# Shaping a minibinder for a YqcC-like protein

The starting design is a 64-residue minibinder that lays its second and third helices against a YqcC-like domain-containing protein from Psychromonas.

Target: MLKIESELKKRRLILPLLTALEDELRNKGLWQEIKPDQQALDSREPFAIDSLSFVQWLQFIFLDKMAKLVRLPQPLPSGMQVLPMAQEYFKSLPVNSAEITDIIGRIDLLFSE

Starting design: SNAERLLAFMRRHPDRYAPEAERYVRGYASFTLEDEPDPSEERLEEIADGLERVRRIYERLARR

The two are predicted to dock like this:
């Protein structure tokens, strides 16, 4: 796939997927209304593992950054894979995560190029 | 890419980084490392150590 075509596909399809991810996080009671402290959001650790749960990272780092990047002319990420982290996180929880991990998998596939 | 550089660094140090930590590289690198031109070995080590911590934390949680 040409880079221009891949970029256009990402821009066309990403916003519906981000919206669907937010909706499922809300439906499962995983959406947090109160923003974490700025110090937590400024973590230098991967996935903010020292200060945020994975779902807080999705909401306040991943979704926020993706929505901002889509509005900029710079190329969107390539070779992105968030699904492995999601799969490991949800193994430890009594939450039915199938819809959430399906959406994350669709995002990963879209951004595989 | 910087994700590939991080993977190569981790693979050069197999006594420090479990292969299972590599699964988290591309979820992290897309937002932090690709914006950083030519990361130093010290920076790669800092990130790799962090990903190993992520692996250990989630393996511990999965056993509950």

All structures and binding outcomes here are computed, not measured.

From helix 2, Phe31 rests among the target's Trp57, Phe62, Lys65 and Met66, while Arg23 pairs with its Glu88. Helix 3 covers the target's Pro46, Ile49 and Met85. Each mutant is compared with the parent sequence, the best design up to that point.

## Alanine in place of Tyr24, lysine in place of Arg26, phenylalanine in place of Tyr58

How does this mutant fare against its parent? It is predicted to fare far worse. Both tyrosines lie against the target's Met85 and Glu88 in the parent, and Arg26 against its Gly79 and Gln81. The mutant has no reliable pose, so its contacts cannot explain the loss.

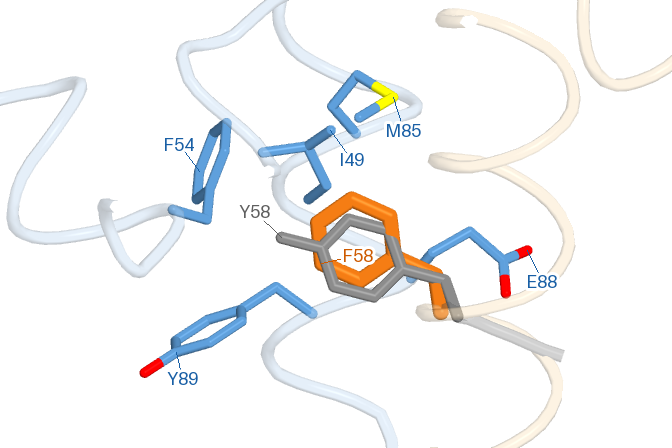
Phenylalanine (orange) in place of Tyr58 (gray), near the target's Ile49, Met85 and Tyr89 (blue). Dashes in these pictures mark polar contacts in a single prediction; the text counts only contacts that most of the models share.

## Isoleucine in place of Phe31, arginine in place of Ile57

Does binding survive intact? Yes, and it is predicted to improve. Ile31 keeps the target's Trp57, Phe62 and Lys65, exchanging its Met66 for Met80. Arg57 preserves contact with the target's Ile49 and adds a hydrogen bond to that residue's backbone. Either could help, and both enter the parent sequence.

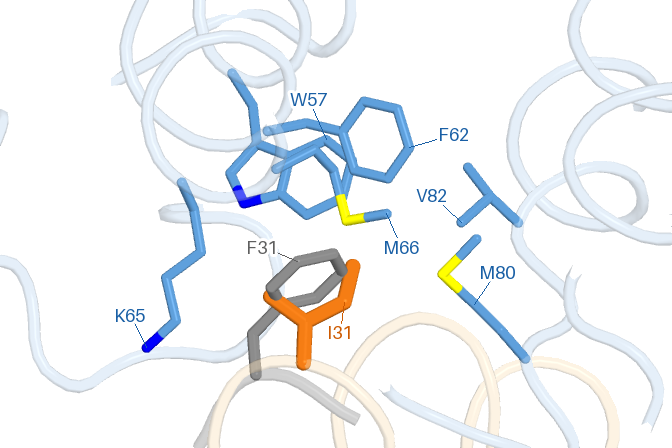
Isoleucine in place of Phe31, beside the target's Trp57, Phe62 and Met80.

## Phenylalanine in place of Glu22, lysine in place of Arg23

How well should the binder hold now? Probably about as well as before. Neither residue at position 22 engages the target steadily. Lys23, positive like arginine, keeps the salt bridge to the target's Glu88 and also touches its Pro84. The parent stays.

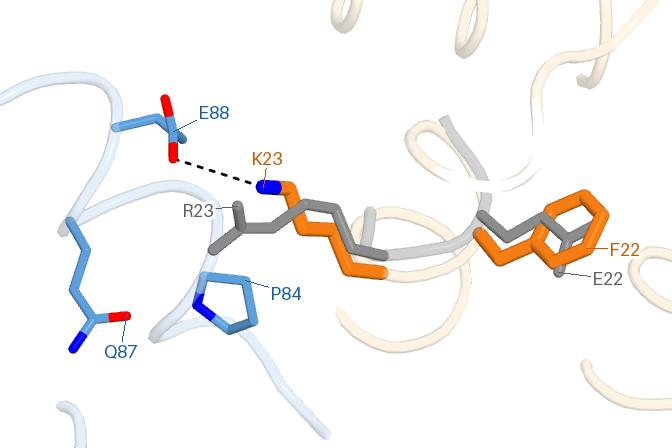
Lysine in place of Arg23 and phenylalanine in place of Glu22, with the target's Pro84 and Glu88.

## Valine in place of Tyr28, isoleucine in place of Leu51, glutamate in place of Arg56

How does this mutant compare? It fares far better in the prediction, and all three mutations are kept. Val28 still meets the target's Pro46 and Phe47, Ile51 still meets its Pro46, and position 56 remains unengaged. Elsewhere, the binder's Glu34 and Glu36 gain salt bridges to the target's Lys65 and Arg44, though Tyr24 and Ser30 lose contacts. The compact side chains may let the binder settle differently.

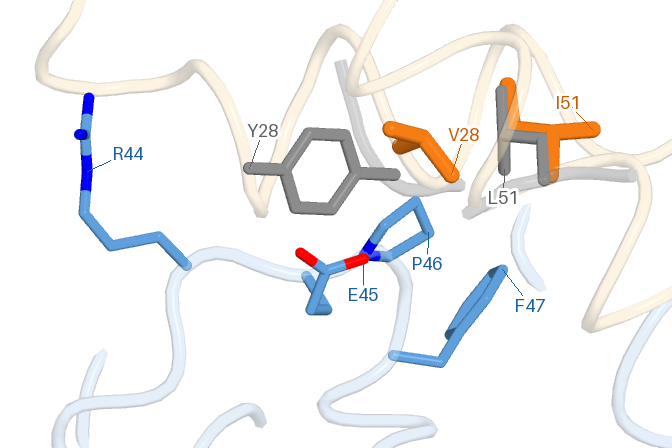
Valine in place of Tyr28 and isoleucine in place of Leu51, by the target's Pro46 and Phe47.

## Serine in place of Arg26, leucine in place of Ile51

Does binding come through intact? No, the predicted binding weakens greatly. Ser26 hydrogen-bonds to the backbone of the target's Gln81 but no longer reaches its Gly79. Leu51 adds contact with the target's Phe47, which the binder's Val28 loses. Either the shorter reach or the reshuffled packing may be responsible.

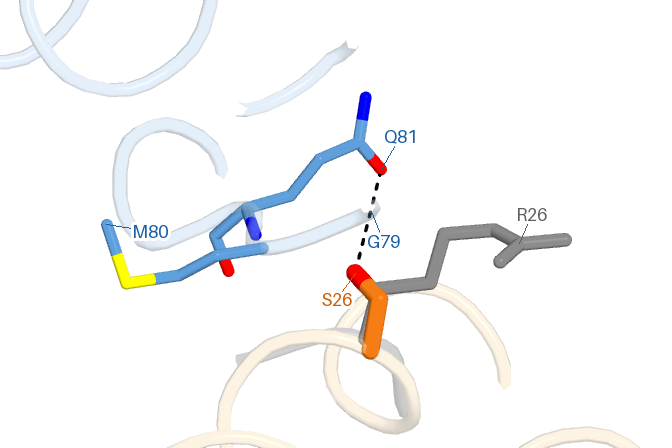
Serine in place of Arg26, beside the target's Gly79, Met80 and Gln81.

## Lysine in place of Arg23, alanine in place of Gly27

After these mutations, how well does it bind? Probably better than before, and both are carried forward. Lys23 retains arginine's contacts with the target's Pro84 and Glu88. Position 27 trades a backbone hydrogen bond with the target's Gln81 for packing against its Phe47 and Val82. Alanine's methyl group may fill a small gap, and alanine also favors helices, though it is not tested alone.

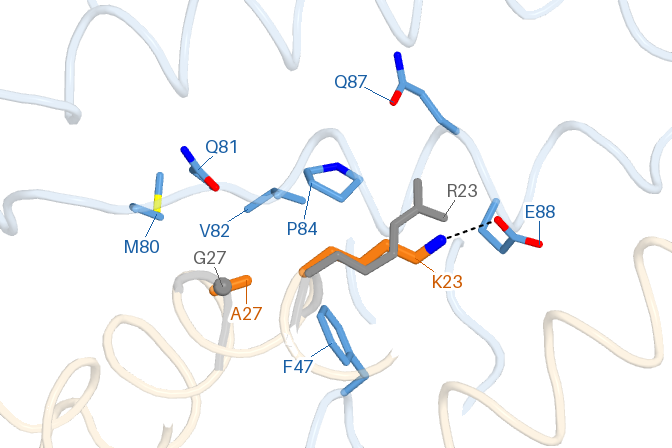
Lysine in place of Arg23 and alanine in place of Gly27, with the target's Phe47, Val82 and Glu88.

## Tyrosine in place of Glu36, valine in place of Arg57

How does this pair fare? Far worse, by prediction. Uncharged Tyr36 only grazes the target's Arg44, where glutamate forms a salt bridge. Val57 still touches the target's Ile49 but cannot hydrogen-bond to its backbone. The binder's Glu34 also loses its salt bridge, so lost polar links are a plausible cause.

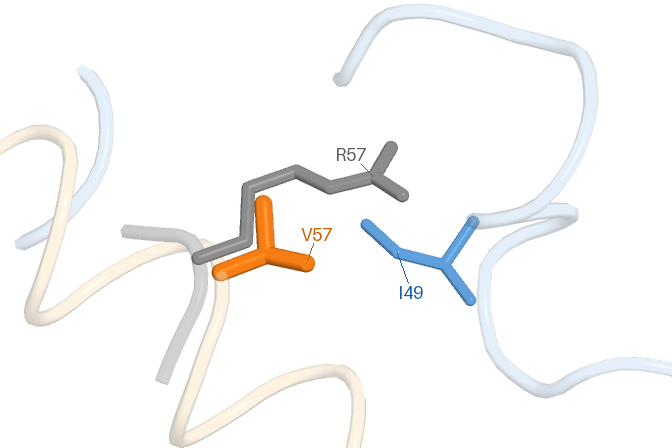
Valine in place of Arg57, next to the target's Ile49.

## Arginine in place of Lys23, phenylalanine in place of Ile31 and Tyr58

Is binding preserved? No, it is computed to be much weaker. Arg23 keeps the salt bridge. Phe31 touches more of the target, including Met66, but loses the backbone hydrogen bond to its Lys65. Phe58, lacking a hydroxyl, leaves the target's Ile49 for its Phe54 and Glu88. Touching more residues need not mean fitting better.

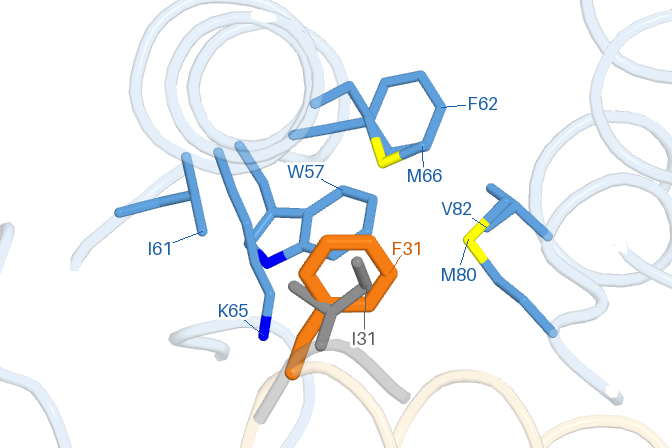
Phenylalanine in place of Ile31, among the target's Trp57, Phe62, Lys65 and Met66.

## Asparagine in place of Arg43, lysine in place of Arg53

How well is this mutant expected to bind? Much less well than before. In the parent, Arg43 hydrogen-bonds to the backbone of the target's Arg44 despite their like charges, and Arg53 pairs with the target's Glu45. No dependable pose emerges, leaving the cause unclear.

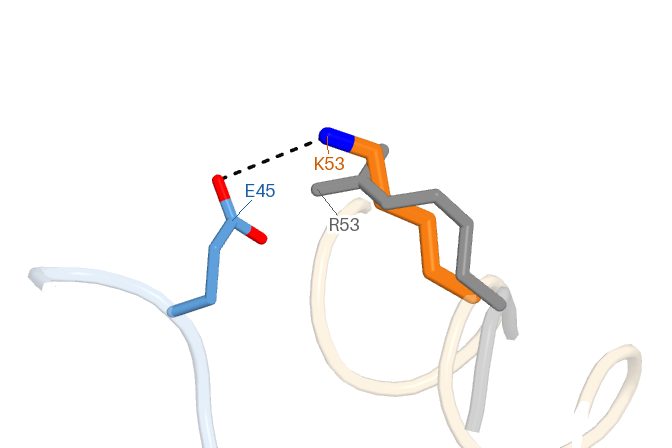
Lysine in place of Arg53, with the target's Glu45.

## Histidine in place of Arg53, tryptophan in place of Arg57

How do these rings fare against the arginines? They are predicted to fare far worse. His53, shorter and mostly uncharged, loses the salt bridge to the target's Glu45 and merely brushes its Ile49. Trp57 gives up both the packing and the hydrogen bond there. This target loop appears to suit long, flexible hydrogen-bond donors.

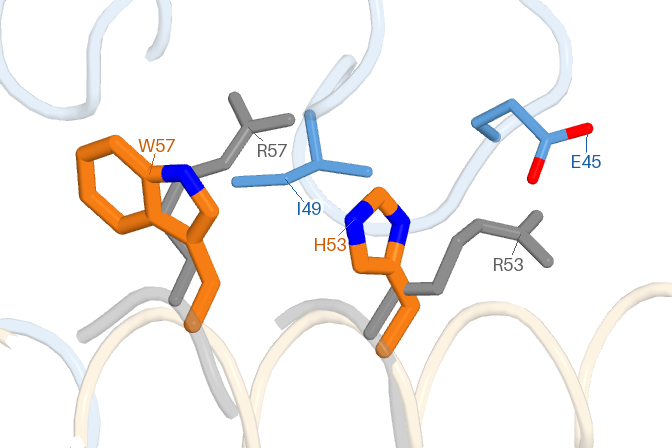
Histidine in place of Arg53 and tryptophan in place of Arg57, with the target's Glu45 and Ile49.

## Tryptophan in place of Arg26, tyrosine in place of Arg43

Does binding hold up? No, it drops sharply in the model. Trp26 covers the same target stretch as arginine, Gly79 to Gln81, but Tyr43 lets go of the target's Arg44. The binder's Glu34 and Glu36 both lose their salt bridges, suggesting that its loop has loosened.

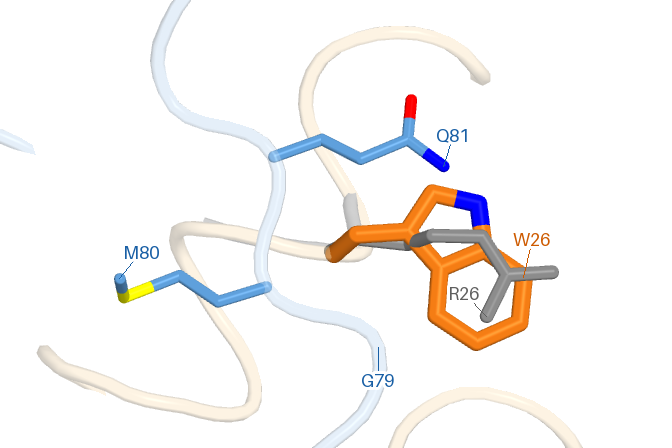
Tryptophan in place of Arg26, along the target's Gly79, Met80 and Gln81.

## Phenylalanine in place of Ile31 and Val54

With these substitutions, how well does it bind? Probably far less well. Phe31 again reaches the target's Met66 and forfeits its hydrogen bond to the target's Lys65. The ring at binder position 54 keeps valine's partners and adds the target's Phe54, while the binder's Tyr58 loses the target's Met85. Crowding is a possible explanation.

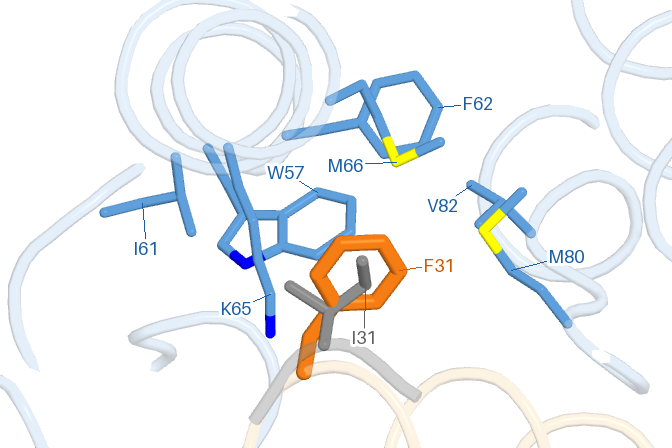
Phenylalanine in place of Ile31, with the target's Trp57, Lys65, Met66 and Met80.

## Tyrosine in place of Glu59 and Leu61, tryptophan in place of Ala62

How does this mutant measure up? It is predicted to fare about equally, and the parent stays. Glu59 has no lasting target contact, while Leu61 and Ala62 only skim the target near Ser92. None of the new rings engages, so this end of helix 3 seems peripheral.

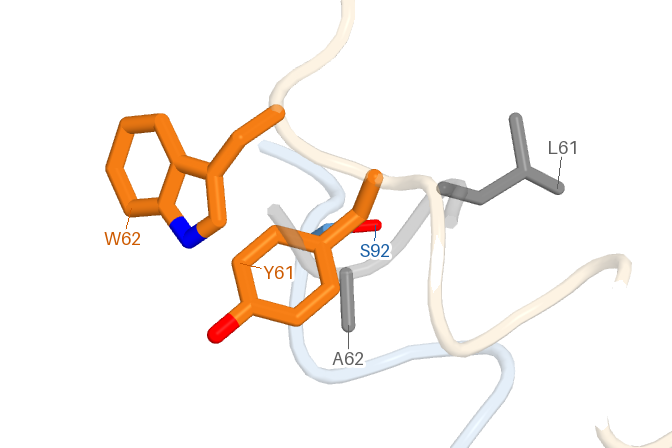
Tyrosine in place of Leu61 and tryptophan in place of Ala62, with the target's Ser92 and the old binder laid onto the new pose.

## Aspartate in place of Glu34, asparagine in place of Glu36, tryptophan in place of Arg43

Does binding survive these changes? No, it is expected to weaken greatly. Position 34 loses the target's Lys65 and Leu69, and positions 36 and 43 lose its Arg44. Aspartate keeps the negative charge but is one carbon shorter, so reach may matter too.

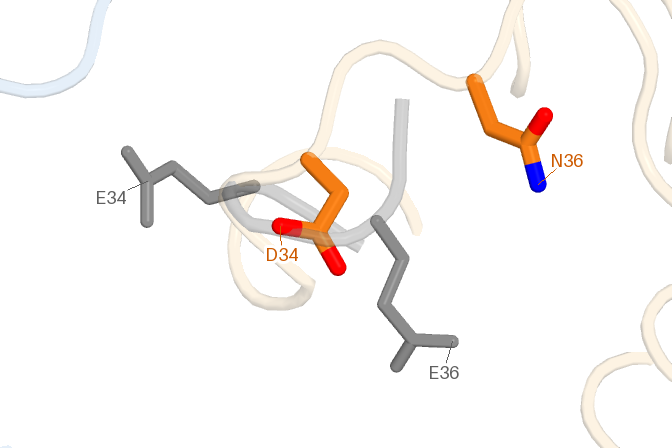
Aspartate in place of Glu34 and asparagine in place of Glu36, with the old binder laid onto the new pose and no target residue near enough to draw.

## Glycine in place of Glu34, tyrosine in place of Ile47

How well does the resulting binder hold? Probably far less well than before. Tyr47 touches the target's Pro46, as isoleucine does, but Gly34 has no side chain to offer. The binder's Asp35 takes over the salt bridge to the target's Lys65, while Ile31 loses its hydrogen bond and the target's Trp57. The substitute bridge apparently cannot compensate.

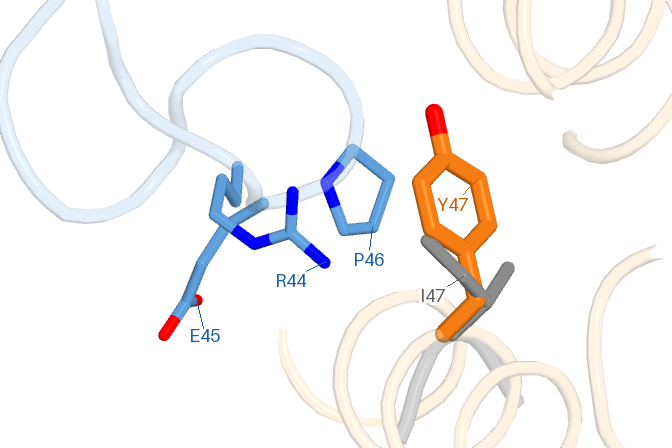
Tyrosine in place of Ile47, near the target's Arg44, Glu45 and Pro46.

## Phenylalanine in place of Tyr24, tyrosine in place of Leu61

How does this variant fare? About equally in the prediction, so the parent is retained. Phe24 keeps the target's Phe47 and Met85 and adds its Glu88, suggesting that the hydroxyl is dispensable here. Tyr61 gives up only leucine's faint touch on the target's Ser92.

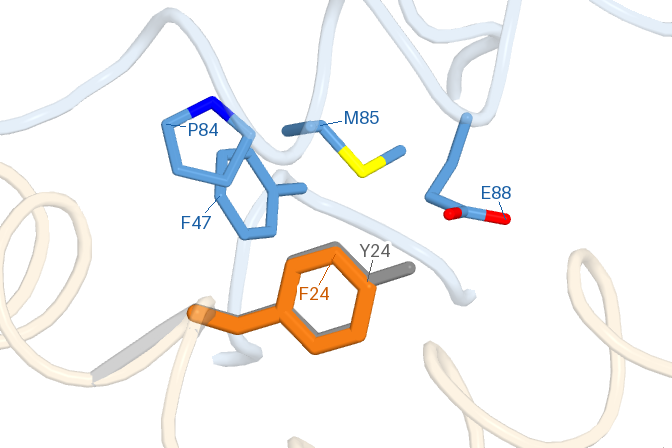
Phenylalanine in place of Tyr24, beside the target's Phe47, Met85 and Glu88.

## Aspartate in place of Tyr24 and Glu59, leucine in place of Glu34

Does binding remain intact? No, it is predicted to be far weaker. Asp24 keeps the target's Phe47 but loses its Met85, and brings negative charge near its Glu88, whose salt bridge with the binder's Lys23 disappears. Leu34 preserves glutamate's packing but cannot pair with the target's Lys65. Position 59 stays unengaged.

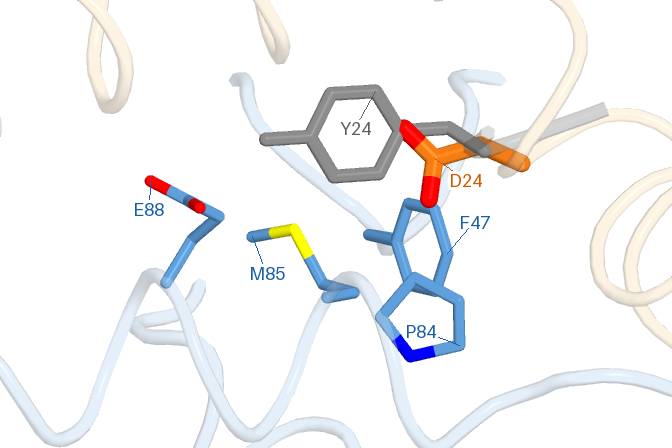
Aspartate in place of Tyr24, with the target's Phe47, Met85 and Glu88.

## Asparagine in place of Glu34, phenylalanine in place of Tyr58

After these mutations, how well should it bind? Probably much less well. Neutral Asn34 loses the salt bridge and only grazes the target's Lys65, Leu69 and Pro77. Phe58 leaves the target's Ile49 and Tyr89 for its Phe54 and Glu88. Either change could account for the decline.

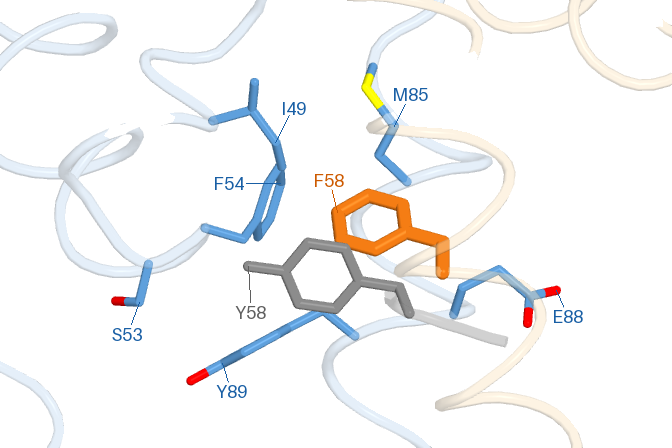
Phenylalanine in place of Tyr58, among the target's Ile49, Phe54, Met85 and Tyr89.

## The resulting design

The best design carries Lys23, Ala27, Val28, Ile31, Ile51, Glu56 and Arg57. It is predicted to bind far better than the start, with a confidently modelled interface.

Final design: SNAERLLAFMRRHPDRYAPEAEKYVRAVASITLEDEPDPSEERLEEIADGIERVRERYERLARR

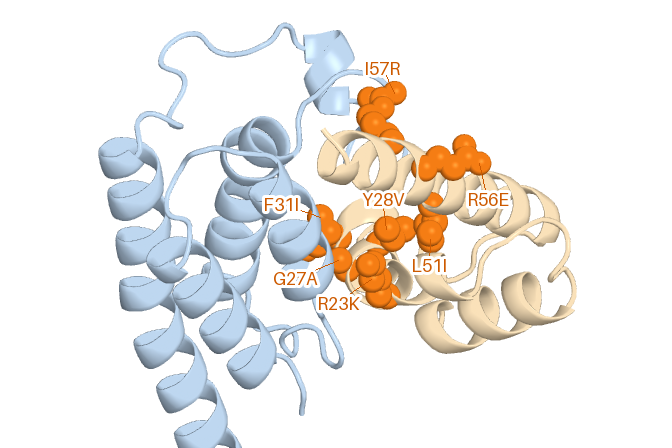
The final complex, with the target pale blue, the binder pale orange and side chains that differ from the start as orange spheres.

## What this target wants

Because mutations come in groups, each preference is an inference. The predictions favor compact hydrophobic side chains at the center: Ala27, Val28, Ile51 and Val54 over the target's Pro46, Phe47 and Ile49, and Ile31 against its Trp57, Phe62 and Met80. Beside the target's Met85, they favor either tyrosine or phenylalanine at binder position 24, and tyrosine at 58.

Around that center, they favor long charged side chains. Glu34 and Glu36 pair with the target's Lys65 and Arg44, while lysine or arginine at 23 pairs with its Glu88. Arginines at 26, 43, 53 and 57 reach the target's loops.

The predictions argue against phenylalanine at 31, 54 or 58, removing the ring at 24, and shortening or neutralizing the charged contacts. Added aromatic bulk at 22, 59, 61 or 62 brings no predicted gain.